Client: My target is the CsgBAC operon transcriptional regulatory protein from Pseudoalteromonas, possibly one domain of it: MDFLFNKSAADSVSPASTLPYCIANDDKTLLLNYDSLDTLTNRELISEFMKVHGYHHLVIFNMPDRADVLPLKDWPKLKGLFFKNTKTDIFEQGLQEIKKGALWFPRTVSDKWMREMLETEQKNQIQSNNLTFKESKVLHLLSSGATCPQIADTLFISEATVRVHLHKIYQKINVKNKQKALQWCERNIDKLNKLAG

My starting nanobody is: EVQLVESGGGLVQPGGSLRLSCAASGFTFSSYYMSWVRQAPGKGLEWIGVISPRGVTNYNPSLKSLVTISRDNSKNTLYLQMNSLRAEDTATYYCARVKPGSLGLDTNGLDIWGQGTTVTVSS

Predicted complex (target, then binder):
Amino acid sequence: MDFLFNKSAADSVSPASTLPYCIANDDKTLLLNYDSLDTLTNRELISEFMKVHGYHHLVIFNMPDRADVLPLKDWPKLKGLFFKNTKTDIFEQGLQEIKKGALWFPRTVSDKWMREMLETEQKNQIQSNNLTFKESKVLHLLSSGATCPQIADTLFISEATVRVHLHKIYQKINVKNKQKALQWCERNIDKLNKLAG
Amino acid sequence: EVQLVESGGGLVQPGGSLRLSCAASGFTFSSYYMSWVRQAPGKGLEWIGVISPRGVTNYNPSLKSLVTISRDNSKNTLYLQMNSLRAEDTATYYCARVKPGSLGLDTNGLDIWGQGTTVTVSS
């Protein structure tokens, strides 16, 4: 802990000084220097490292005030963020709260993430129109090249039932025909995989 | 004893390719993160990249398009493939083992180093 703050306290801070890119501490929290993100381009490396060494919490520190925080929300097991100029006592308090199971994000960061999440939920709701599990299966099979008879056989339902599902699907994803539905599937493949699965 | 021995260095033409090898012995190679570092004449150490036991790599962004790190755990060997070599890639290239508990994202977390192999890019 103390070595993290000697660089940011009363002393002159050198960008090339002895701050490590990552620090293991005794509570299995991995402290990752924000500056390492210029070098660390493969988040899978972090995921593997944390799994192998039993780290349960990722904390990013040394974050500048105007950092782009939207990509950070997808980092594995991220529990906290701390600005470059965070006082030592606040940093230590935040780490203690994370050990107890809390999240520790600056209000400006959590506000940005929350606003993006709410906007994404609205767009997903409009686009997906709450496809049922059966409808998602039908659409997934159609996108894979299955004909209506093949979909009917695969799902143990009639062709007439398949056509009813397709009609409801077209209304829900706001398309008028099969060709437009396939275009929607190509643009939304990740979403379709989640809904069908 | 723990050893890392690099090989495959030499003279290469600009635009050429070269593959370096690093033979590891004296430790369980398949359990360690491994790294490549280089040092151009008269310059400091430049971290090239790191590779996990499972083969997940992370590279210095300035070198990412020029290098590929790989490993063969059955042969206890680390590799560095370099392509489109330029005169500024002339350096001594070091194989290094990452200290347990480090990610190996710079040279500070490297505990065992090879002797190095010299690559000269010249016409």

How does it sit?

Consultant: Every structure and outcome here is a prediction, with no measured affinity behind it. Numbering is sequential along each chain, not an antibody scheme.

The binder's CDR2 lies along a target loop and helix, with Asn58 hydrogen-bonding to the loop's backbone and Ser52 and Arg54 engaging target Glu48. In CDR1, Tyr33 rests on target Leu45, while Leu103 of CDR3 covers target Leu45, Ile46 and Phe49.

Client: What does the binder substitution Tyr33Phe do to that ring on target Leu45?

Consultant: The modelled interface improves, making this the parent sequence. Phe33 keeps target Leu45 and adds Phe49. Binder Val50 also reaches Leu45, though Arg54 loses its salt bridge to target Glu48. Dropping the hydroxyl probably suits this hydrophobic helix face.

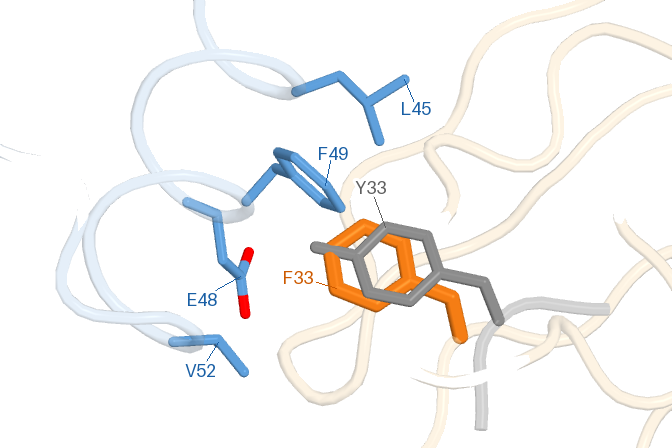
Tyr33Phe, with the old side chain gray, the new one orange, and target Leu45, Glu48, Phe49 and Val52 blue. The close-ups each come from a single predicted structure, whose polar contacts are dashed; a bond that most other predictions lack is treated as absent in the text.

Client: And Phe33Tyr+Ser102Tyr? Phe33 touches those two helix residues, and Ser102 hydrogen-bonds to target Tyr21.

Consultant: Predicted binding is far weaker, with no reliable placement of the binder. Tyr33 is tolerated in the starting design, so Tyr102 or the combination may be responsible.

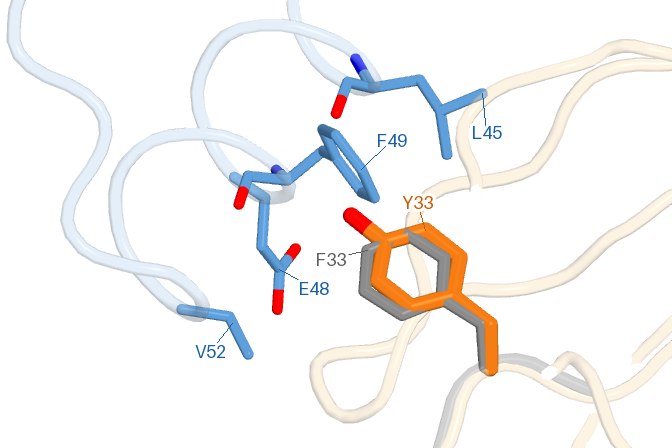
Phe33Tyr overlaid on the parent pose, near target Leu45 and Phe49.

Client: Leu103 now lies against target Tyr21, Ile46 and Phe49, with a backbone hydrogen bond to Tyr21. How about Leu103Phe?

Consultant: That step is a predicted loss. The ring keeps those neighbours and adds target Leu40, but the hydrogen bond goes. The binder shifts and its Asn58 loses some loop contacts, suggesting that the extra bulk displaces CDR2.

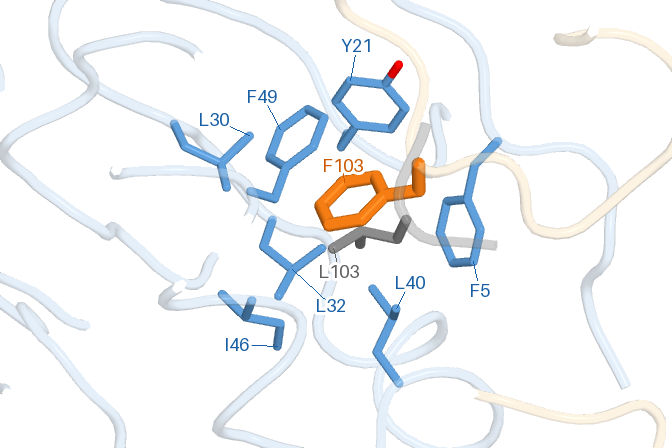
Leu103Phe among target Tyr21, Leu40, Ile46 and Phe49.

Client: What if Ser102Phe replaces the serine bonded to target Tyr21?

Consultant: Predicted binding is about the same, and the parent sequence stays. Phe102 only grazes target Phe3, Leu4, Tyr21 and Phe49, probably burying too little surface to help.

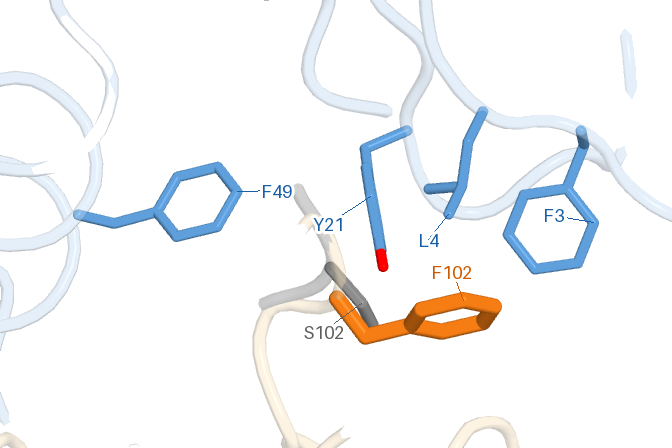
Ser102Phe near target Phe3, Leu4, Tyr21 and Phe49.

Client: And Leu103Trp, at the leucine facing target Tyr21, Ile46 and Phe49?

Consultant: The modelled interaction gets weaker. Tryptophan adds target Leu30 and Leu40 but leaves Tyr21, and the shifted binder sheds the same CDR2 contacts as with Phe103. Leucine's size seems to fit better than either ring.

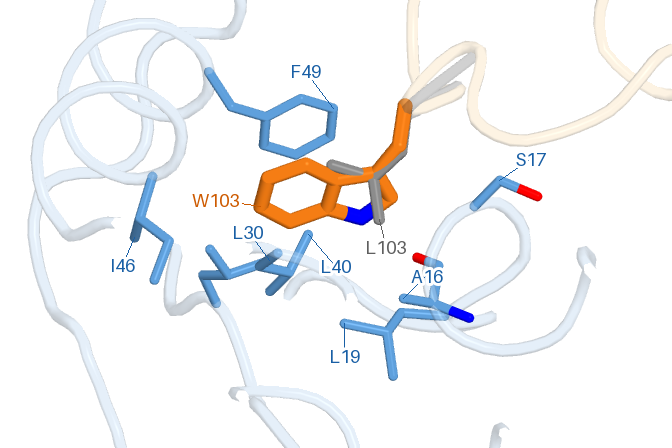
Leu103Trp near target Leu30, Leu40, Ile46 and Phe49, with the old binder overlaid on the new pose.

Client: Asn58 bonds to the backbone of target Thr39, Thr41 and Asn42, while Gly101 brushes target Tyr21, Phe49 and His53. What about Asn58Leu+Gly101Tyr?

Consultant: The modelled interface deteriorates. In a shifted pose, Leu58 contacts target Leu40, Thr41 and Leu45, and Tyr101 meets target His53. Leucine's side chain cannot hydrogen-bond, a plausible cost, although this step doesn't separate the two substitutions.

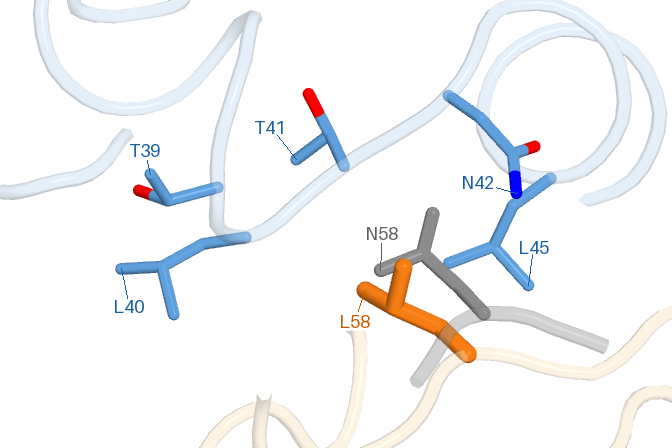
Asn58Leu beside target Thr39, Leu40, Thr41 and Asn42.

Client: Val50 leans on target Leu45. How does Val50Tyr fare?

Consultant: It brings a large predicted loss, and no credible complex emerges. There is probably too little room here for a tyrosine ring.

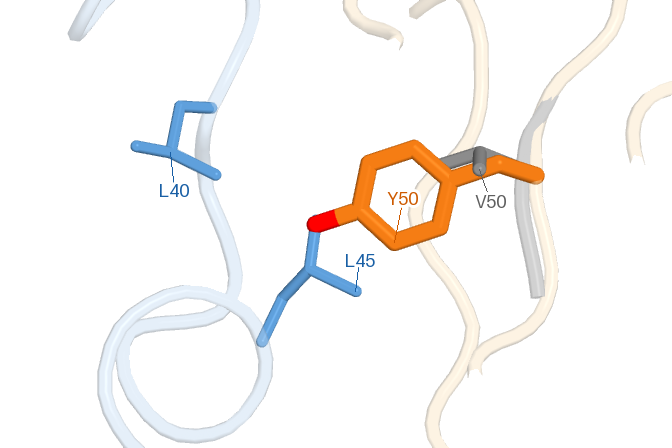
Val50Tyr overlaid on the parent pose, near target Leu40 and Leu45.

Client: What does Phe33Arg do, replacing the ring on target Leu45 and Phe49?

Consultant: The modelled interaction gets much weaker, leaving the binder's position uncertain. Burying a charge against those hydrophobic residues is likely costly, even with target Glu48 nearby.

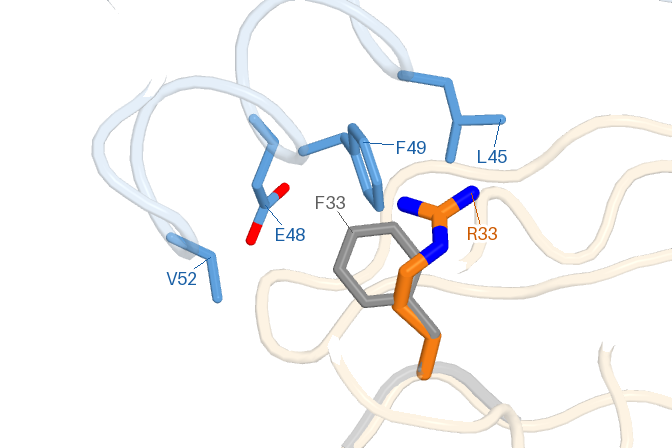
Phe33Arg overlaid on the parent pose, near target Leu45, Glu48 and Phe49.

Client: Thr107 has no consistent contact with the target. What comes of Thr107Pro?

Consultant: Predicted binding is stronger, and Pro107 joins Phe33 in the parent sequence. Proline makes no lasting contact either, so contacts don't explain the gain. Its ring restricts the backbone and may hold CDR3 in a useful shape.

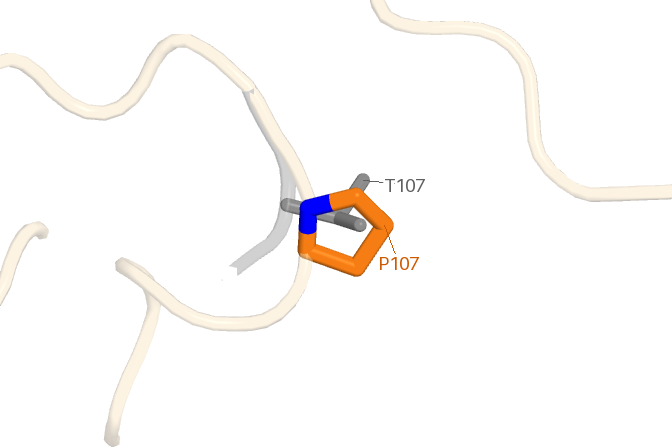
Thr107Pro, with no target residue close enough to show.

Client: And Asn108Asp next door, where asparagine also lacks a regular target partner?

Consultant: The modelled interface is essentially unchanged, so Asn108 stays. Aspartate finds no partner either, which may be why its charge matters little.

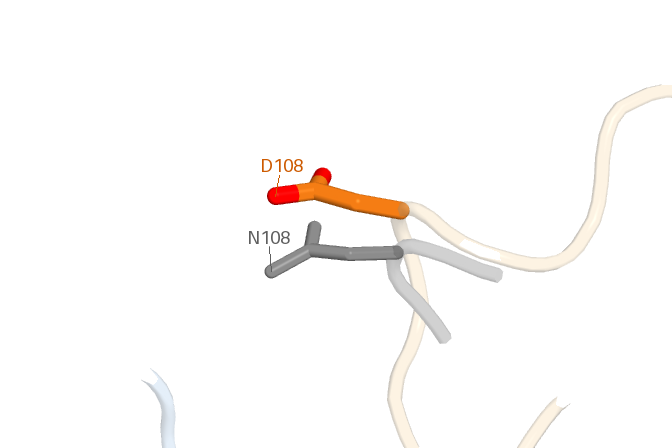
Asn108Asp, with the old binder overlaid on the new pose and no target residue nearby.

Client: Phe33 now touches target Leu45, Phe49 and Val52. What happens with Phe33Ala?

Consultant: The predicted loss is large, with no dependable pose. A methyl group presumably cannot cover the patch that the ring spans.

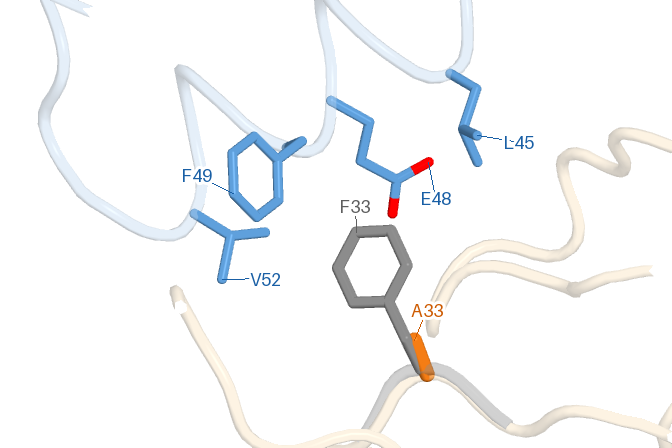
Phe33Ala overlaid on the parent pose, near target Leu45, Phe49 and Val52.

Client: How about Gly101Tyr+Asn108Pro? Gly101 now has a backbone hydrogen bond with target His53, and Asn108 still has no stable contact.

Consultant: The modelled interface deteriorates sharply, and the binder finds no convincing position. Removing glycine's flexibility or adding proline's constraint could distort CDR3. Both steps containing Tyr101 lose ground, but neither isolates it.

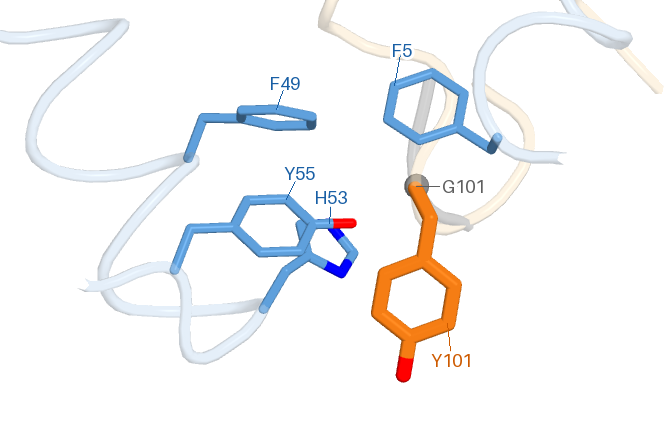
Gly101Tyr overlaid on the parent pose, near target Phe49, His53 and Tyr55.

Client: Gly104 makes no persistent target contact. What does Gly104Arg give?

Consultant: Predicted binding is much weaker, without a trustworthy pose to explain why. The loop may need glycine's small size or backbone freedom here.

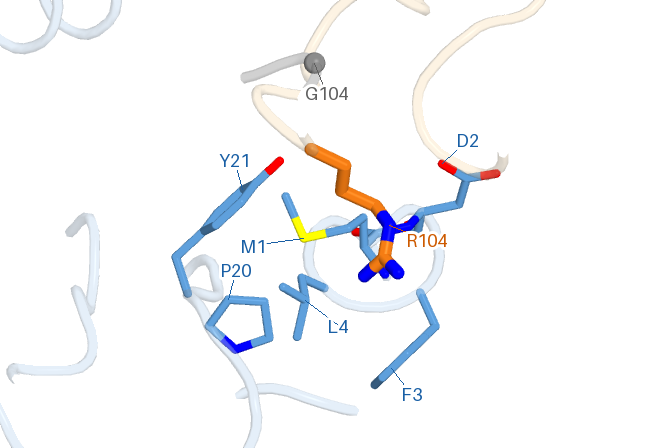
Gly104Arg overlaid on the parent pose, near target Asp2, Phe3 and Tyr21.

Client: And Asn58Tyr, replacing the side chain that bonds to the backbone of target Thr39, Thr41 and Asn42?

Consultant: The modelled interaction gets far weaker. Tyr58 still touches target Leu40 and Leu45, but only the Thr39 bond survives. The pose shifts, and binder Trp47 and Val50 come away from target Thr39 and Leu45, respectively. The ring seems too bulky beside this loop.

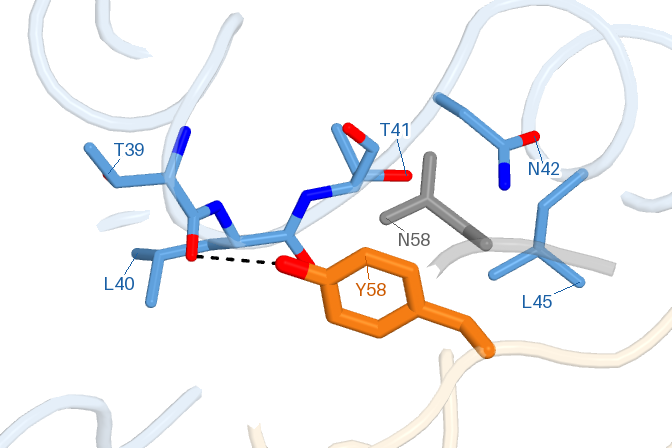
Asn58Tyr beside target Thr39, Leu40, Asn42 and Leu45.

Client: Ser52 sits against target Glu48 and hydrogen-bonds to it. What about Ser52Asn?

Consultant: A large predicted loss follows, with no well-defined complex. Asparagine can hydrogen-bond too, so serine's shorter reach is probably what fits.

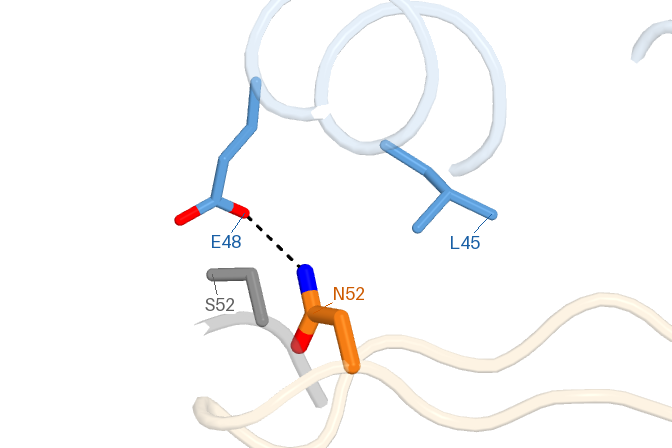
Ser52Asn near target Leu45 and Glu48.

Client: What does Asn58Ser+Leu110Tyr do? Asn58 holds the target loop's backbone, while Leu110 has no consistent partner.

Consultant: The modelled interface improves, and both substitutions enter the parent sequence. Ser58 bonds to the backbone of target Leu40, and Tyr110 just brushes target Phe3. The binder resettles, bringing its Trp47, Pro61 and Leu105 onto target Phe3, Leu40 and Tyr21, respectively, while Val50 leaves target Leu45. A smaller polar residue at 58 may permit this move, but neither substitution can take sole credit.

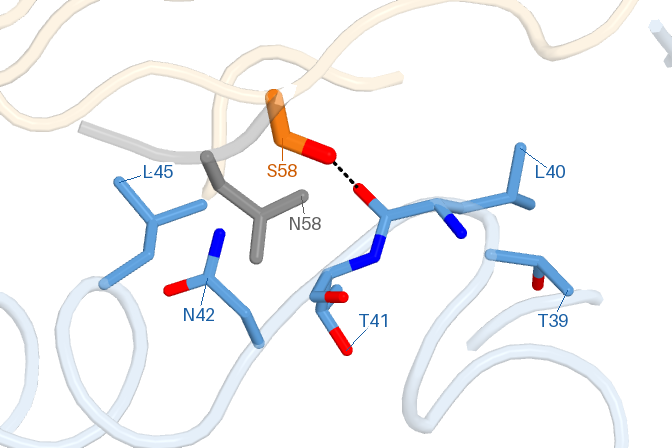
Asn58Ser beside target Thr39, Leu40, Thr41 and Asn42.

Client: Pro107 now rests on target Phe3, and Gly109 has no regular contact. How does Pro107Met+Gly109Arg fare?

Consultant: Predicted binding is far weaker. Arg109 forms a salt bridge with target Asp2, but the pose shifts: binder Met107 and Trp47 are off target Phe3, and Pro61 leaves target Leu40. An ion pair apparently cannot offset the lost packing and, perhaps, proline's constraint.

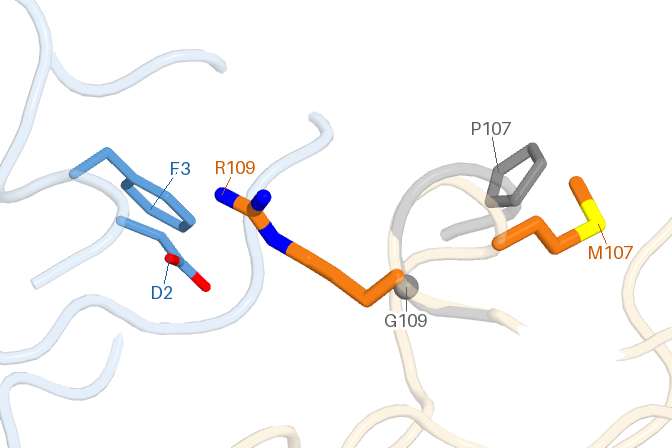
Pro107Met+Gly109Arg near target Asp2 and Phe3, with the old binder overlaid on the new pose.

Client: Which design comes out best overall?

Consultant: The one carrying Tyr33Phe+Asn58Ser+Thr107Pro+Leu110Tyr. Its predicted binding is far stronger than the starting design's, though confidence in the modelled interface is moderate.

Its sequence is: EVQLVESGGGLVQPGGSLRLSCAASGFTFSSYFMSWVRQAPGKGLEWIGVISPRGVTSYNPSLKSLVTISRDNSKNTLYLQMNSLRAEDTATYYCARVKPGSLGLDPNGYDIWGQGTTVTVSS

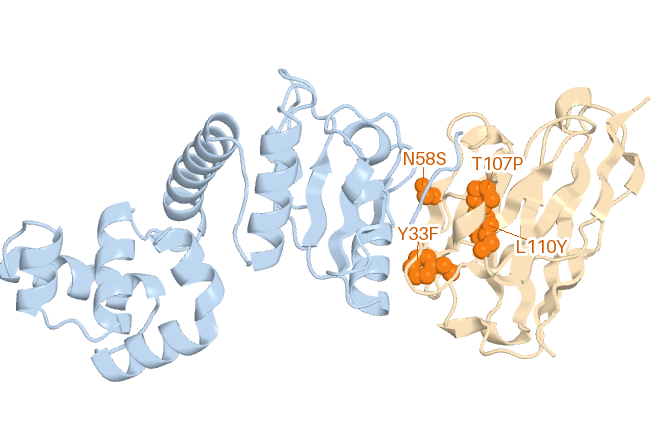
The final complex, with the target pale blue, the binder pale orange, and side chains that differ from the start as orange spheres.

Client: So what does this target want from a binder?

Consultant: The predictions favor well-sized hydrophobic side chains on the target's Leu45, Ile46 and Phe49: phenylalanine at binder position 33 and leucine at 103. Alongside them, they favor small hydrogen-bonding residues, with serine at 52 for target Glu48, and asparagine or serine at 58 for the target loop's backbone, the serine appearing only together with Tyr110. In CDR3 they favor Pro107, which ends up against target Phe3, and keeping Gly104 and, less certainly, Gly101.

They argue against arginine or alanine at 33, aromatic rings at 50, 58 or 103, a longer side chain at 52, and trading packing for a peripheral salt bridge.